Target, a lipoyl-binding domain-containing protein from Bacillaceae: MMEYEVFPKRWGNGQIITSPVKGSVVCIRVETGGKVLEQELIVMIREERGNVKQILTGTNGIVDKVSVKVGDKVVRGDVLLFIKEVL

Starting binder, a nanobody (VHH): QVKLQESGGGLVQPGGSLRLSCASSVPVSSIKAMGWYRQAPGKQRELVAGIRNSGSTFYADSVKGRFTISRDDAKNTVFLQMNSLTTEDTAVYYCNALYRVGDRLRFYWGQGTQVTVSS

The site combines the target's N-terminal loop, around F7, with strands and loops near D72 and D78. Initially, the nanobody's framework, CDR1 and CDR2 meet the N-terminal loop, while CDR3 runs along target G77 to V79. Numbering is sequential along each chain, without an antibody scheme. All complexes here are computer models, and the binding outcomes drawn from them are predictions, not measurements.

## Variant 1

Problem: How does the starting binder fare with F58K/Y99K/F107L, in CDR2 and CDR3?

Solution: The combination is predicted to be advantageous and becomes the working design. Binder F58 packs on target P8, whereas K58 lies against F7 and forms a salt bridge with E5. L107 keeps the backbone hydrogen bond to target G77 and the contact with T18, but trades E5, F7 and I16 for W11. Position 99 makes no steady contact either way. The pose shifts, adding hydrogen bonds from binder Y37 and Q44 to target P8 and R10, respectively. No single replacement can take the credit.

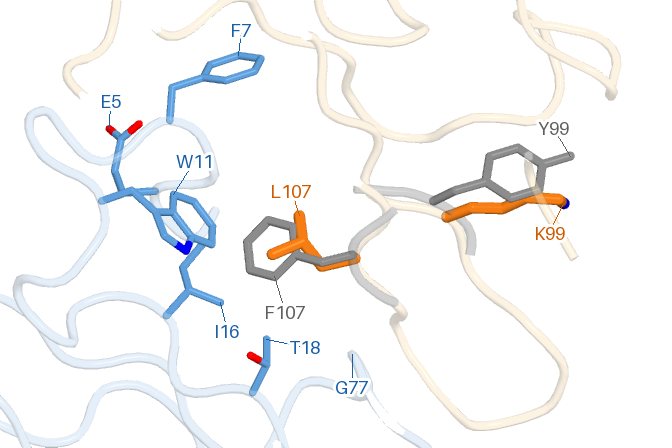
F107L and Y99K with target E5, F7, W11, I16, T18 and G77; old side chains are gray, new ones orange and target residues blue. Dashes in these pictures mark polar contacts in a single prediction; some don't hold up in repeat predictions, and the text doesn't count them.

## Variant 2

Problem: What follows from G50L/R106Y, in CDR2 and CDR3?

Solution: This is a far poorer predicted binder, with no reliable pose. In the working design, R106 rests on target V75 and G77 and pairs with D78, a salt bridge tyrosine cannot make. Binder G50 only grazes target F7, but leucine may not fit there. Either replacement could be responsible.

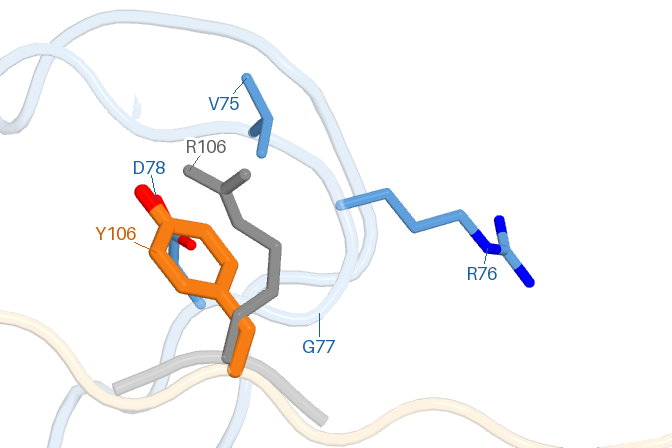
R106Y overlaid on the earlier pose, with target V75, R76, G77 and D78.

## Variant 3

Problem: What happens with R104Y alone, in CDR3?

Solution: The replacement is predicted to be severely damaging. Binder R104 lies against target V68, D72 and D78, forming a salt bridge with D72. With tyrosine, the complex cannot be modelled with confidence, suggesting that this acidic patch needs a positive partner.

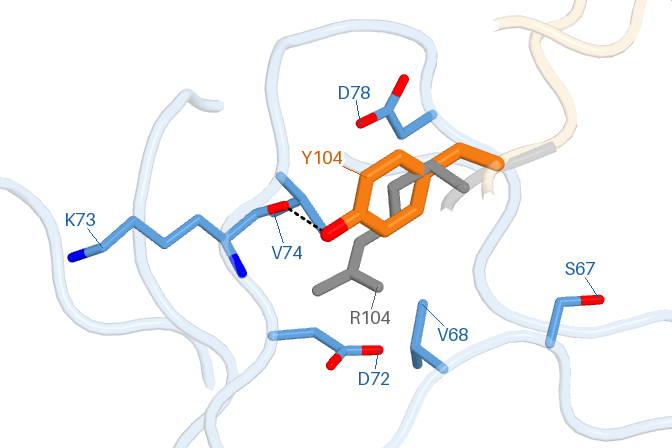
R104Y with target S67, V68, D72, K73, V74 and D78.

## Variant 4

Problem: How does R52Q/R104K, in CDR2 and CDR3, compare with the working design?

Solution: It is expected to be a stronger binder, and both replacements are kept. K104 preserves the arginine's contacts, including the salt bridge to target D72. Q52 gives up a salt bridge to target E3 and a hydrogen bond to the Y4 backbone, but packs on V6 as well as F7. Binder K32 also gains contact with target Y4, and Q44 a hydrogen bond to N13. Losing a salt bridge can thus accompany a gain, though the replacements' effects cannot be separated.

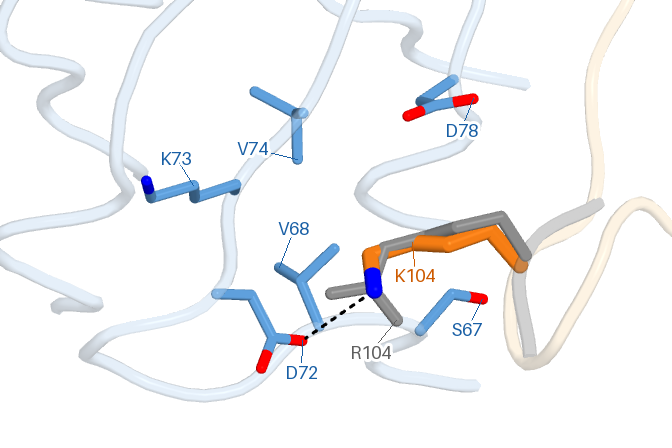
R104K with target S67, V68, D72, K73, V74 and D78.

## Variant 5

Problem: What is the effect of R106V/L107E, at adjacent CDR3 positions?

Solution: The variant is predicted to bind much more weakly, in a different pose. V106 has no steady contact, so the salt bridge to target D78 is gone. E107 leaves target W11, T18 and G77 and merely brushes K35 and V86. Removing one charge while putting another at a packing position probably dislodges the loop.

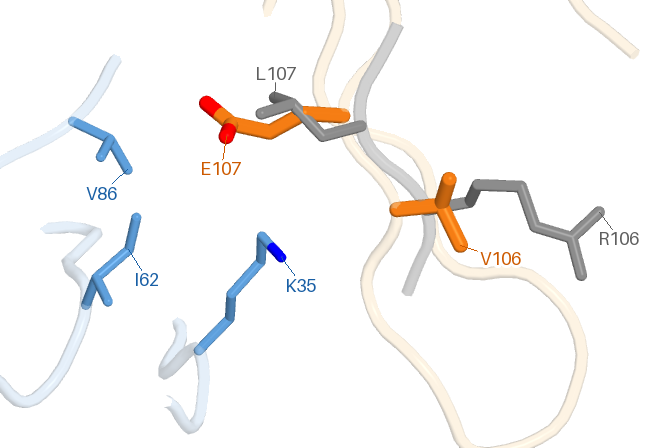
L107E and R106V, with the old binder overlaid on the new pose and target K35, I62 and V86 drawn.

## Variant 6

Problem: Where does Q52E/L105Y, in CDR2 and CDR3, leave the design?

Solution: It is a poorer predicted binder. Y105 retains leucine's packing on target V79 and F82 and its backbone bond to V79. E52, however, loses target V6 and F7 and only skims W11. The pose shifts, taking binder K32 and A33 off Y4, V6 and F7. Repulsion from target E3 and E5 is plausible, but the tyrosine may contribute too.

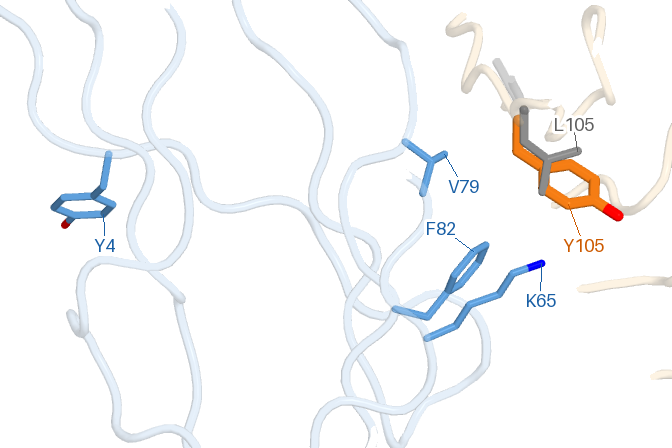
L105Y with target Y4, K65, V79 and F82.

## Variant 7

Problem: How does the binder respond to L98N/L107I, both in CDR3?

Solution: The pair is predicted to be highly damaging, and no dependable pose emerges. Binder L98 packs on target V6, a role that polar asparagine suits poorly. Isoleucine branches closer to the backbone than leucine, which might disturb the fit of position 107 against target W11 and T18 or its bond to G77.

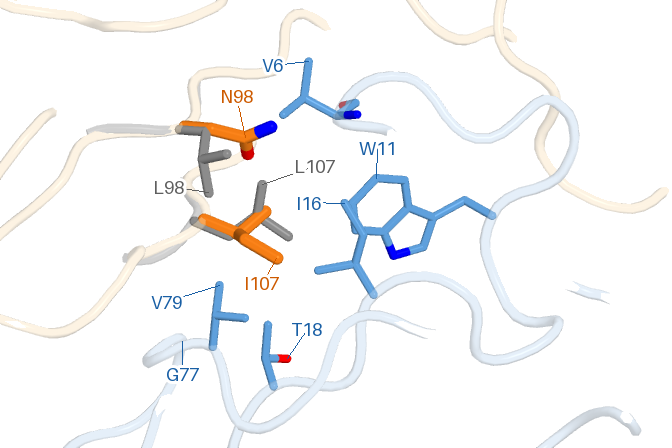
L107I and L98N overlaid on the earlier pose, with target V6, W11, I16, T18, G77 and V79.

## Variant 8

Problem: What comes of M34W/G50M/K58W, across CDR1 and CDR2?

Solution: A much weaker binder is expected, and its placement is uncertain. Binder M34 and G50 sit at the fringe of target F7, while K58 packs on it and pairs with E5. Three larger side chains may crowd this region, and tryptophan cannot supply the salt bridge.

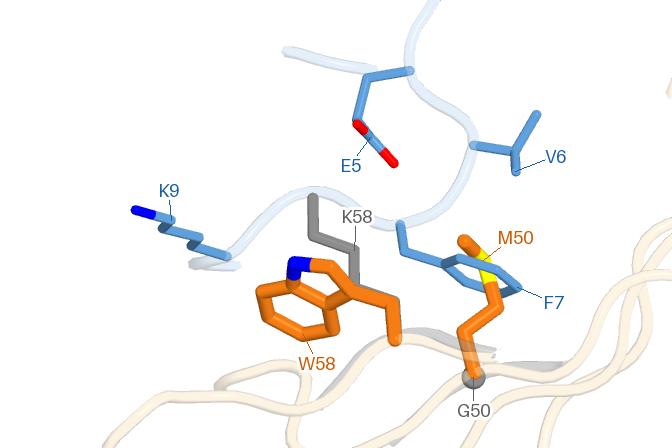
K58W and G50M overlaid on the earlier pose, with target E5, V6, F7 and K9.

## Variant 9

Problem: What does Q52V do by itself in CDR2?

Solution: This variant is predicted to bind more tightly and becomes the working design. Glutamine touches target V6 and F7, and valine only F7, so the contacts alone do not explain the gain. A compact nonpolar side chain may simply suit the aromatic ring better.

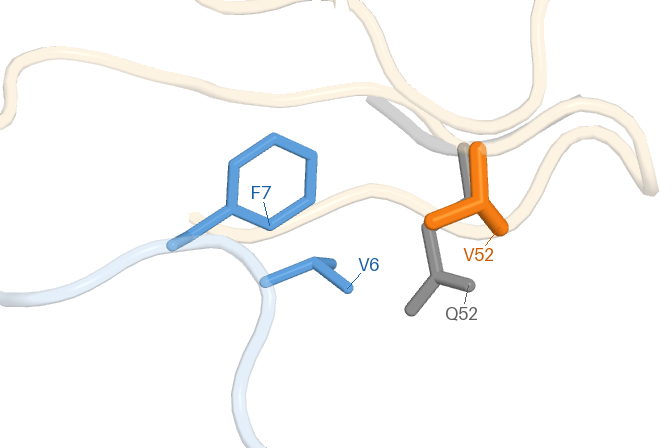
Q52V with target V6 and F7.

## Variant 10

Problem: How does K104R/R106T, within CDR3, perform?

Solution: It is a much poorer predicted binder, lacking a credible pose. Arginine at 104 already pairs with target D72 in earlier working designs, so suspicion falls mainly on T106, which is too short and lacks the charge to reproduce the salt bridge with D78.

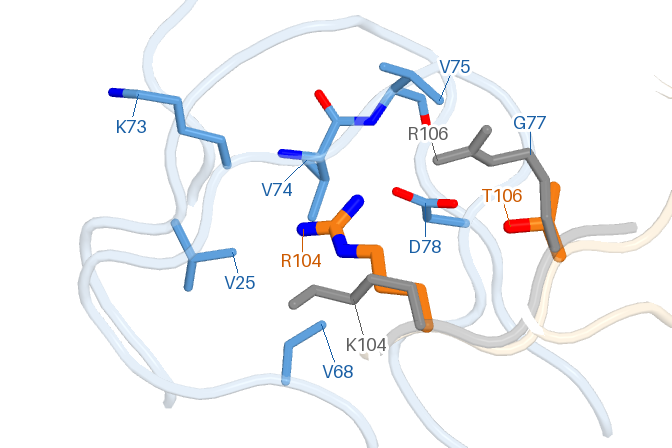
K104R and R106T overlaid on the earlier pose, with target V25, V68, K73, V74, V75, G77 and D78.

## Variant 11

Problem: What results from A33E/L105T/R106A, in CDR1 and CDR3?

Solution: Binding is predicted to be far weaker, with no trustworthy pose. Glutamate brings charge to where binder A33 meets target V6 and F7. Threonine offers less nonpolar surface to V79 and F82, and alanine cannot pair with D78. Any of these could matter.

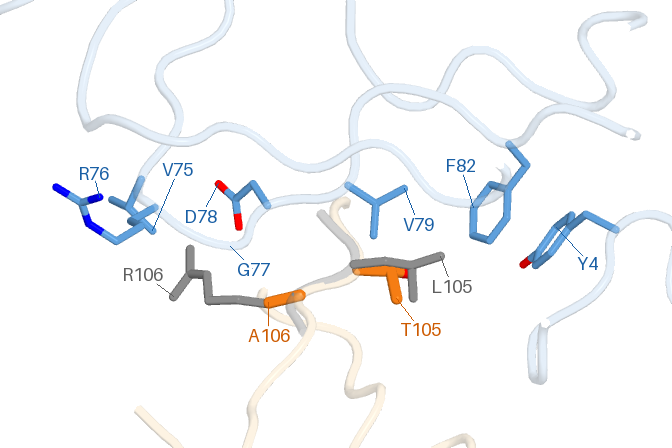
L105T and R106A overlaid on the earlier pose, with target Y4, V75, R76, G77, D78, V79 and F82.

## Variant 12

Problem: How does G50N/L107I, in CDR2 and CDR3, affect the design?

Solution: The combination is predicted to be very damaging, and the binder's position is unresolved. Asparagine adds polar bulk beside target F7, while isoleucine reshapes the side chain facing W11 and T18. L107I also appears in variant 7, but each time with another suspect replacement, so its own cost is unknown.

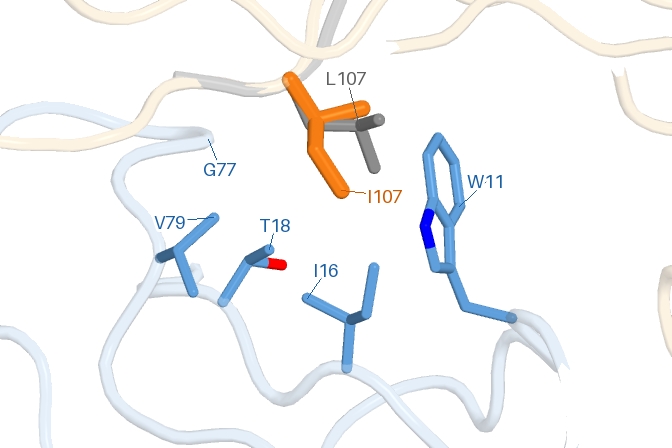
L107I with target W11, I16, T18, G77 and V79.

## Variant 13

Problem: What is the outcome of I51Y, in CDR2?

Solution: The variant is expected to be a weaker binder. Both side chains make only glancing contact with target F7, leaving the loss unexplained. This position usually points into a nanobody's core, where tyrosine might fit poorly.

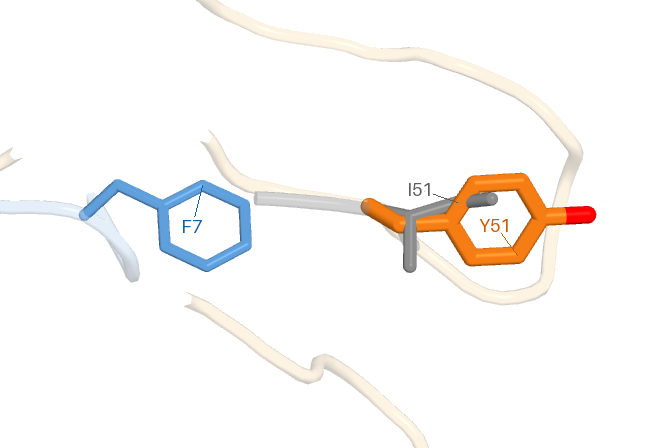
I51Y with target F7.

## Variant 14

Problem: How does K58R, in CDR2, compare?

Solution: It is predicted to bind more weakly. Arginine keeps the salt bridge to target E5 and the packing on F7, and binder K32 even gains contact with target M2. The contacts offer no explanation, but equal charge evidently does not make the two residues interchangeable.

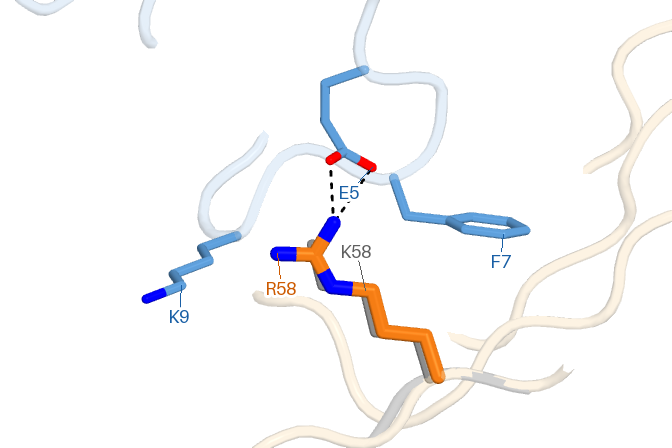
K58R with target E5, F7 and K9.

## Variant 15

Problem: What happens when V52R/K58F restores the starting CDR2 residues?

Solution: The result is a far poorer predicted binder. R52 scarcely reaches target F7, and F58, without the salt bridge to E5, only brushes K9. As the pose shifts, binder K32, A33 and Y37 lose their contacts with target Y4, V6 and P8, respectively, although L98 gains F82. Together, V52 and K58 appear to hold the N-terminal loop in place.

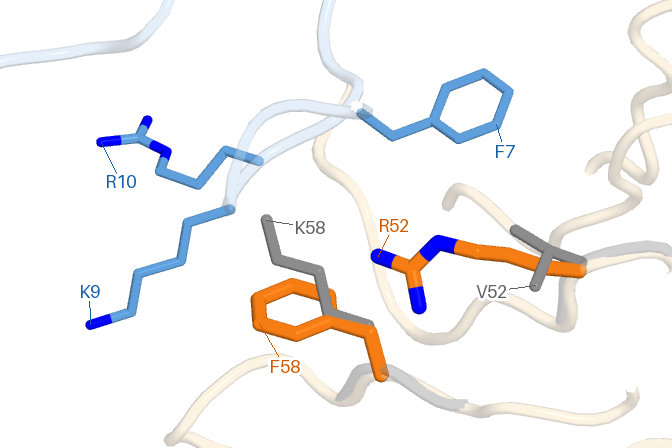
K58F and V52R, with the old binder overlaid on the new pose and target F7, K9 and R10 drawn.

## Variant 16

Problem: What does N96I, at the base of CDR3, bring?

Solution: It is predicted to be damaging. Isoleucine packs on target W11, which asparagine hardly reaches, but binder A33 loses contact with target V6. The new packing may come at the expense of the fit nearby.

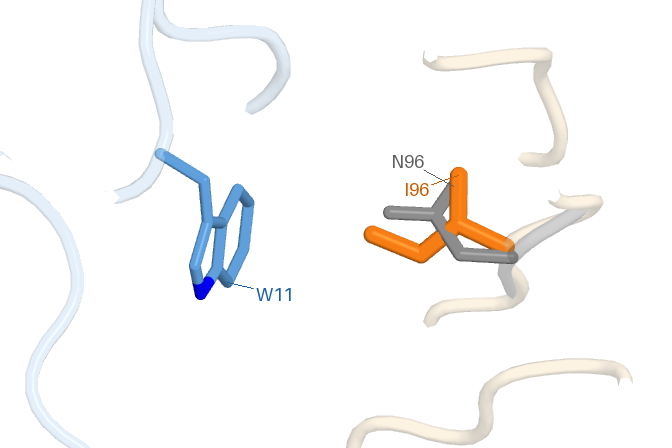
N96I with target W11.

## Variant 17

Problem: How does the design fare with L105V, in CDR3?

Solution: A weaker binder is expected. Valine keeps the backbone hydrogen bond and packing with target V79 but no longer reaches F82. Leucine's extra length probably matters on this hydrophobic patch.

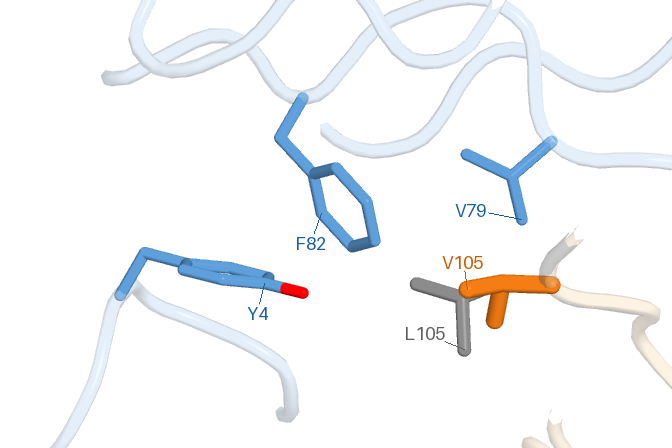
L105V with target Y4, V79 and F82.

## Variant 18

Problem: What follows from G50D, in CDR2?

Solution: The variant is predicted to bind far more weakly. D50 forms a salt bridge with target R10, but the pose shifts, and binder K32 and A33 lose Y4, V6 and F7. Along with the other variants at position 50, this suggests that glycine leaves needed room beside F7.

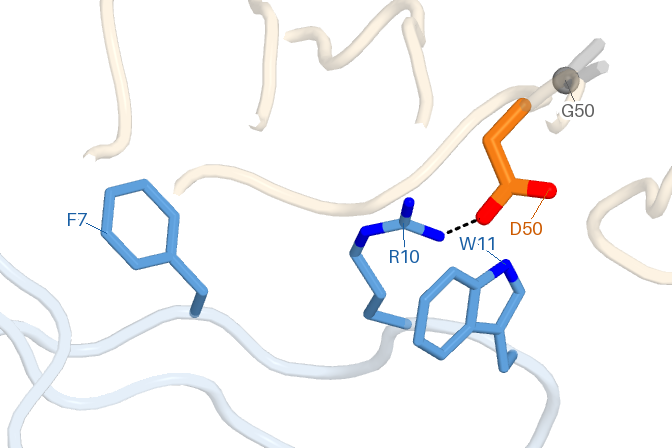
G50D with target F7, R10 and W11.

## The best design

Variant 9 is best overall, with a confidently modelled interface, and is predicted to bind much more tightly than the start. It carries R52V/F58K/Y99K/R104K/F107L.

Final sequence: QVKLQESGGGLVQPGGSLRLSCASSVPVSSIKAMGWYRQAPGKQRELVAGIVNSGSTKYADSVKGRFTISRDDAKNTVFLQMNSLTTEDTAVYYCNALKRVGDKLRLYWGQGTQVTVSS

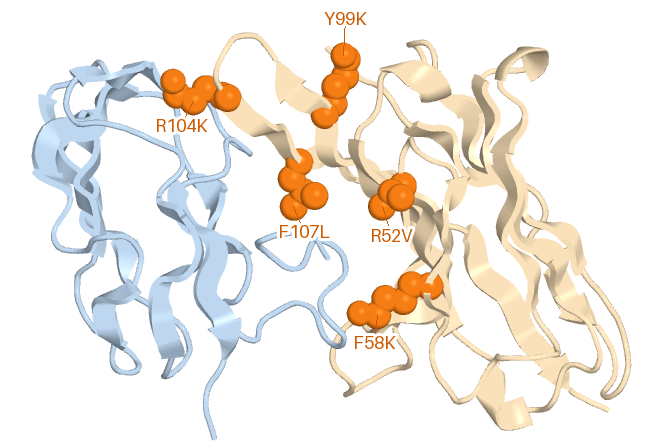
The final complex, with the target pale blue, the binder pale orange and side chains that differ from the start as orange spheres.

## What this target wants

The predictions favor a CDR3 that alternates positive and hydrophobic side chains. Binder position 104 takes lysine or arginine for target D72, L105 spans V79 and F82, R106 pairs with D78, and L107 packs on W11 and T18. Backbone hydrogen bonds to V79 and G77 secure this stretch. Every variant lacking R106 fares much worse, though each carries other replacements too.

At the target's N-terminal loop, the models favor compact nonpolar A33 and V52 against F7, L98 against V6, lysine at 58 for E5, and glycine at 50. Framework Y37, R45 and L47 bond to the loop's backbone, while Y37, R45 and W109 pack on W11.

The predictions argue against removing the positive charges facing D72 and D78, shortening L105, enlarging G50 or I51, and probably placing acidic residues at 33, 52 or 107. A new contact is no assurance of tighter predicted binding, especially when it costs existing packing on target V6 and F7.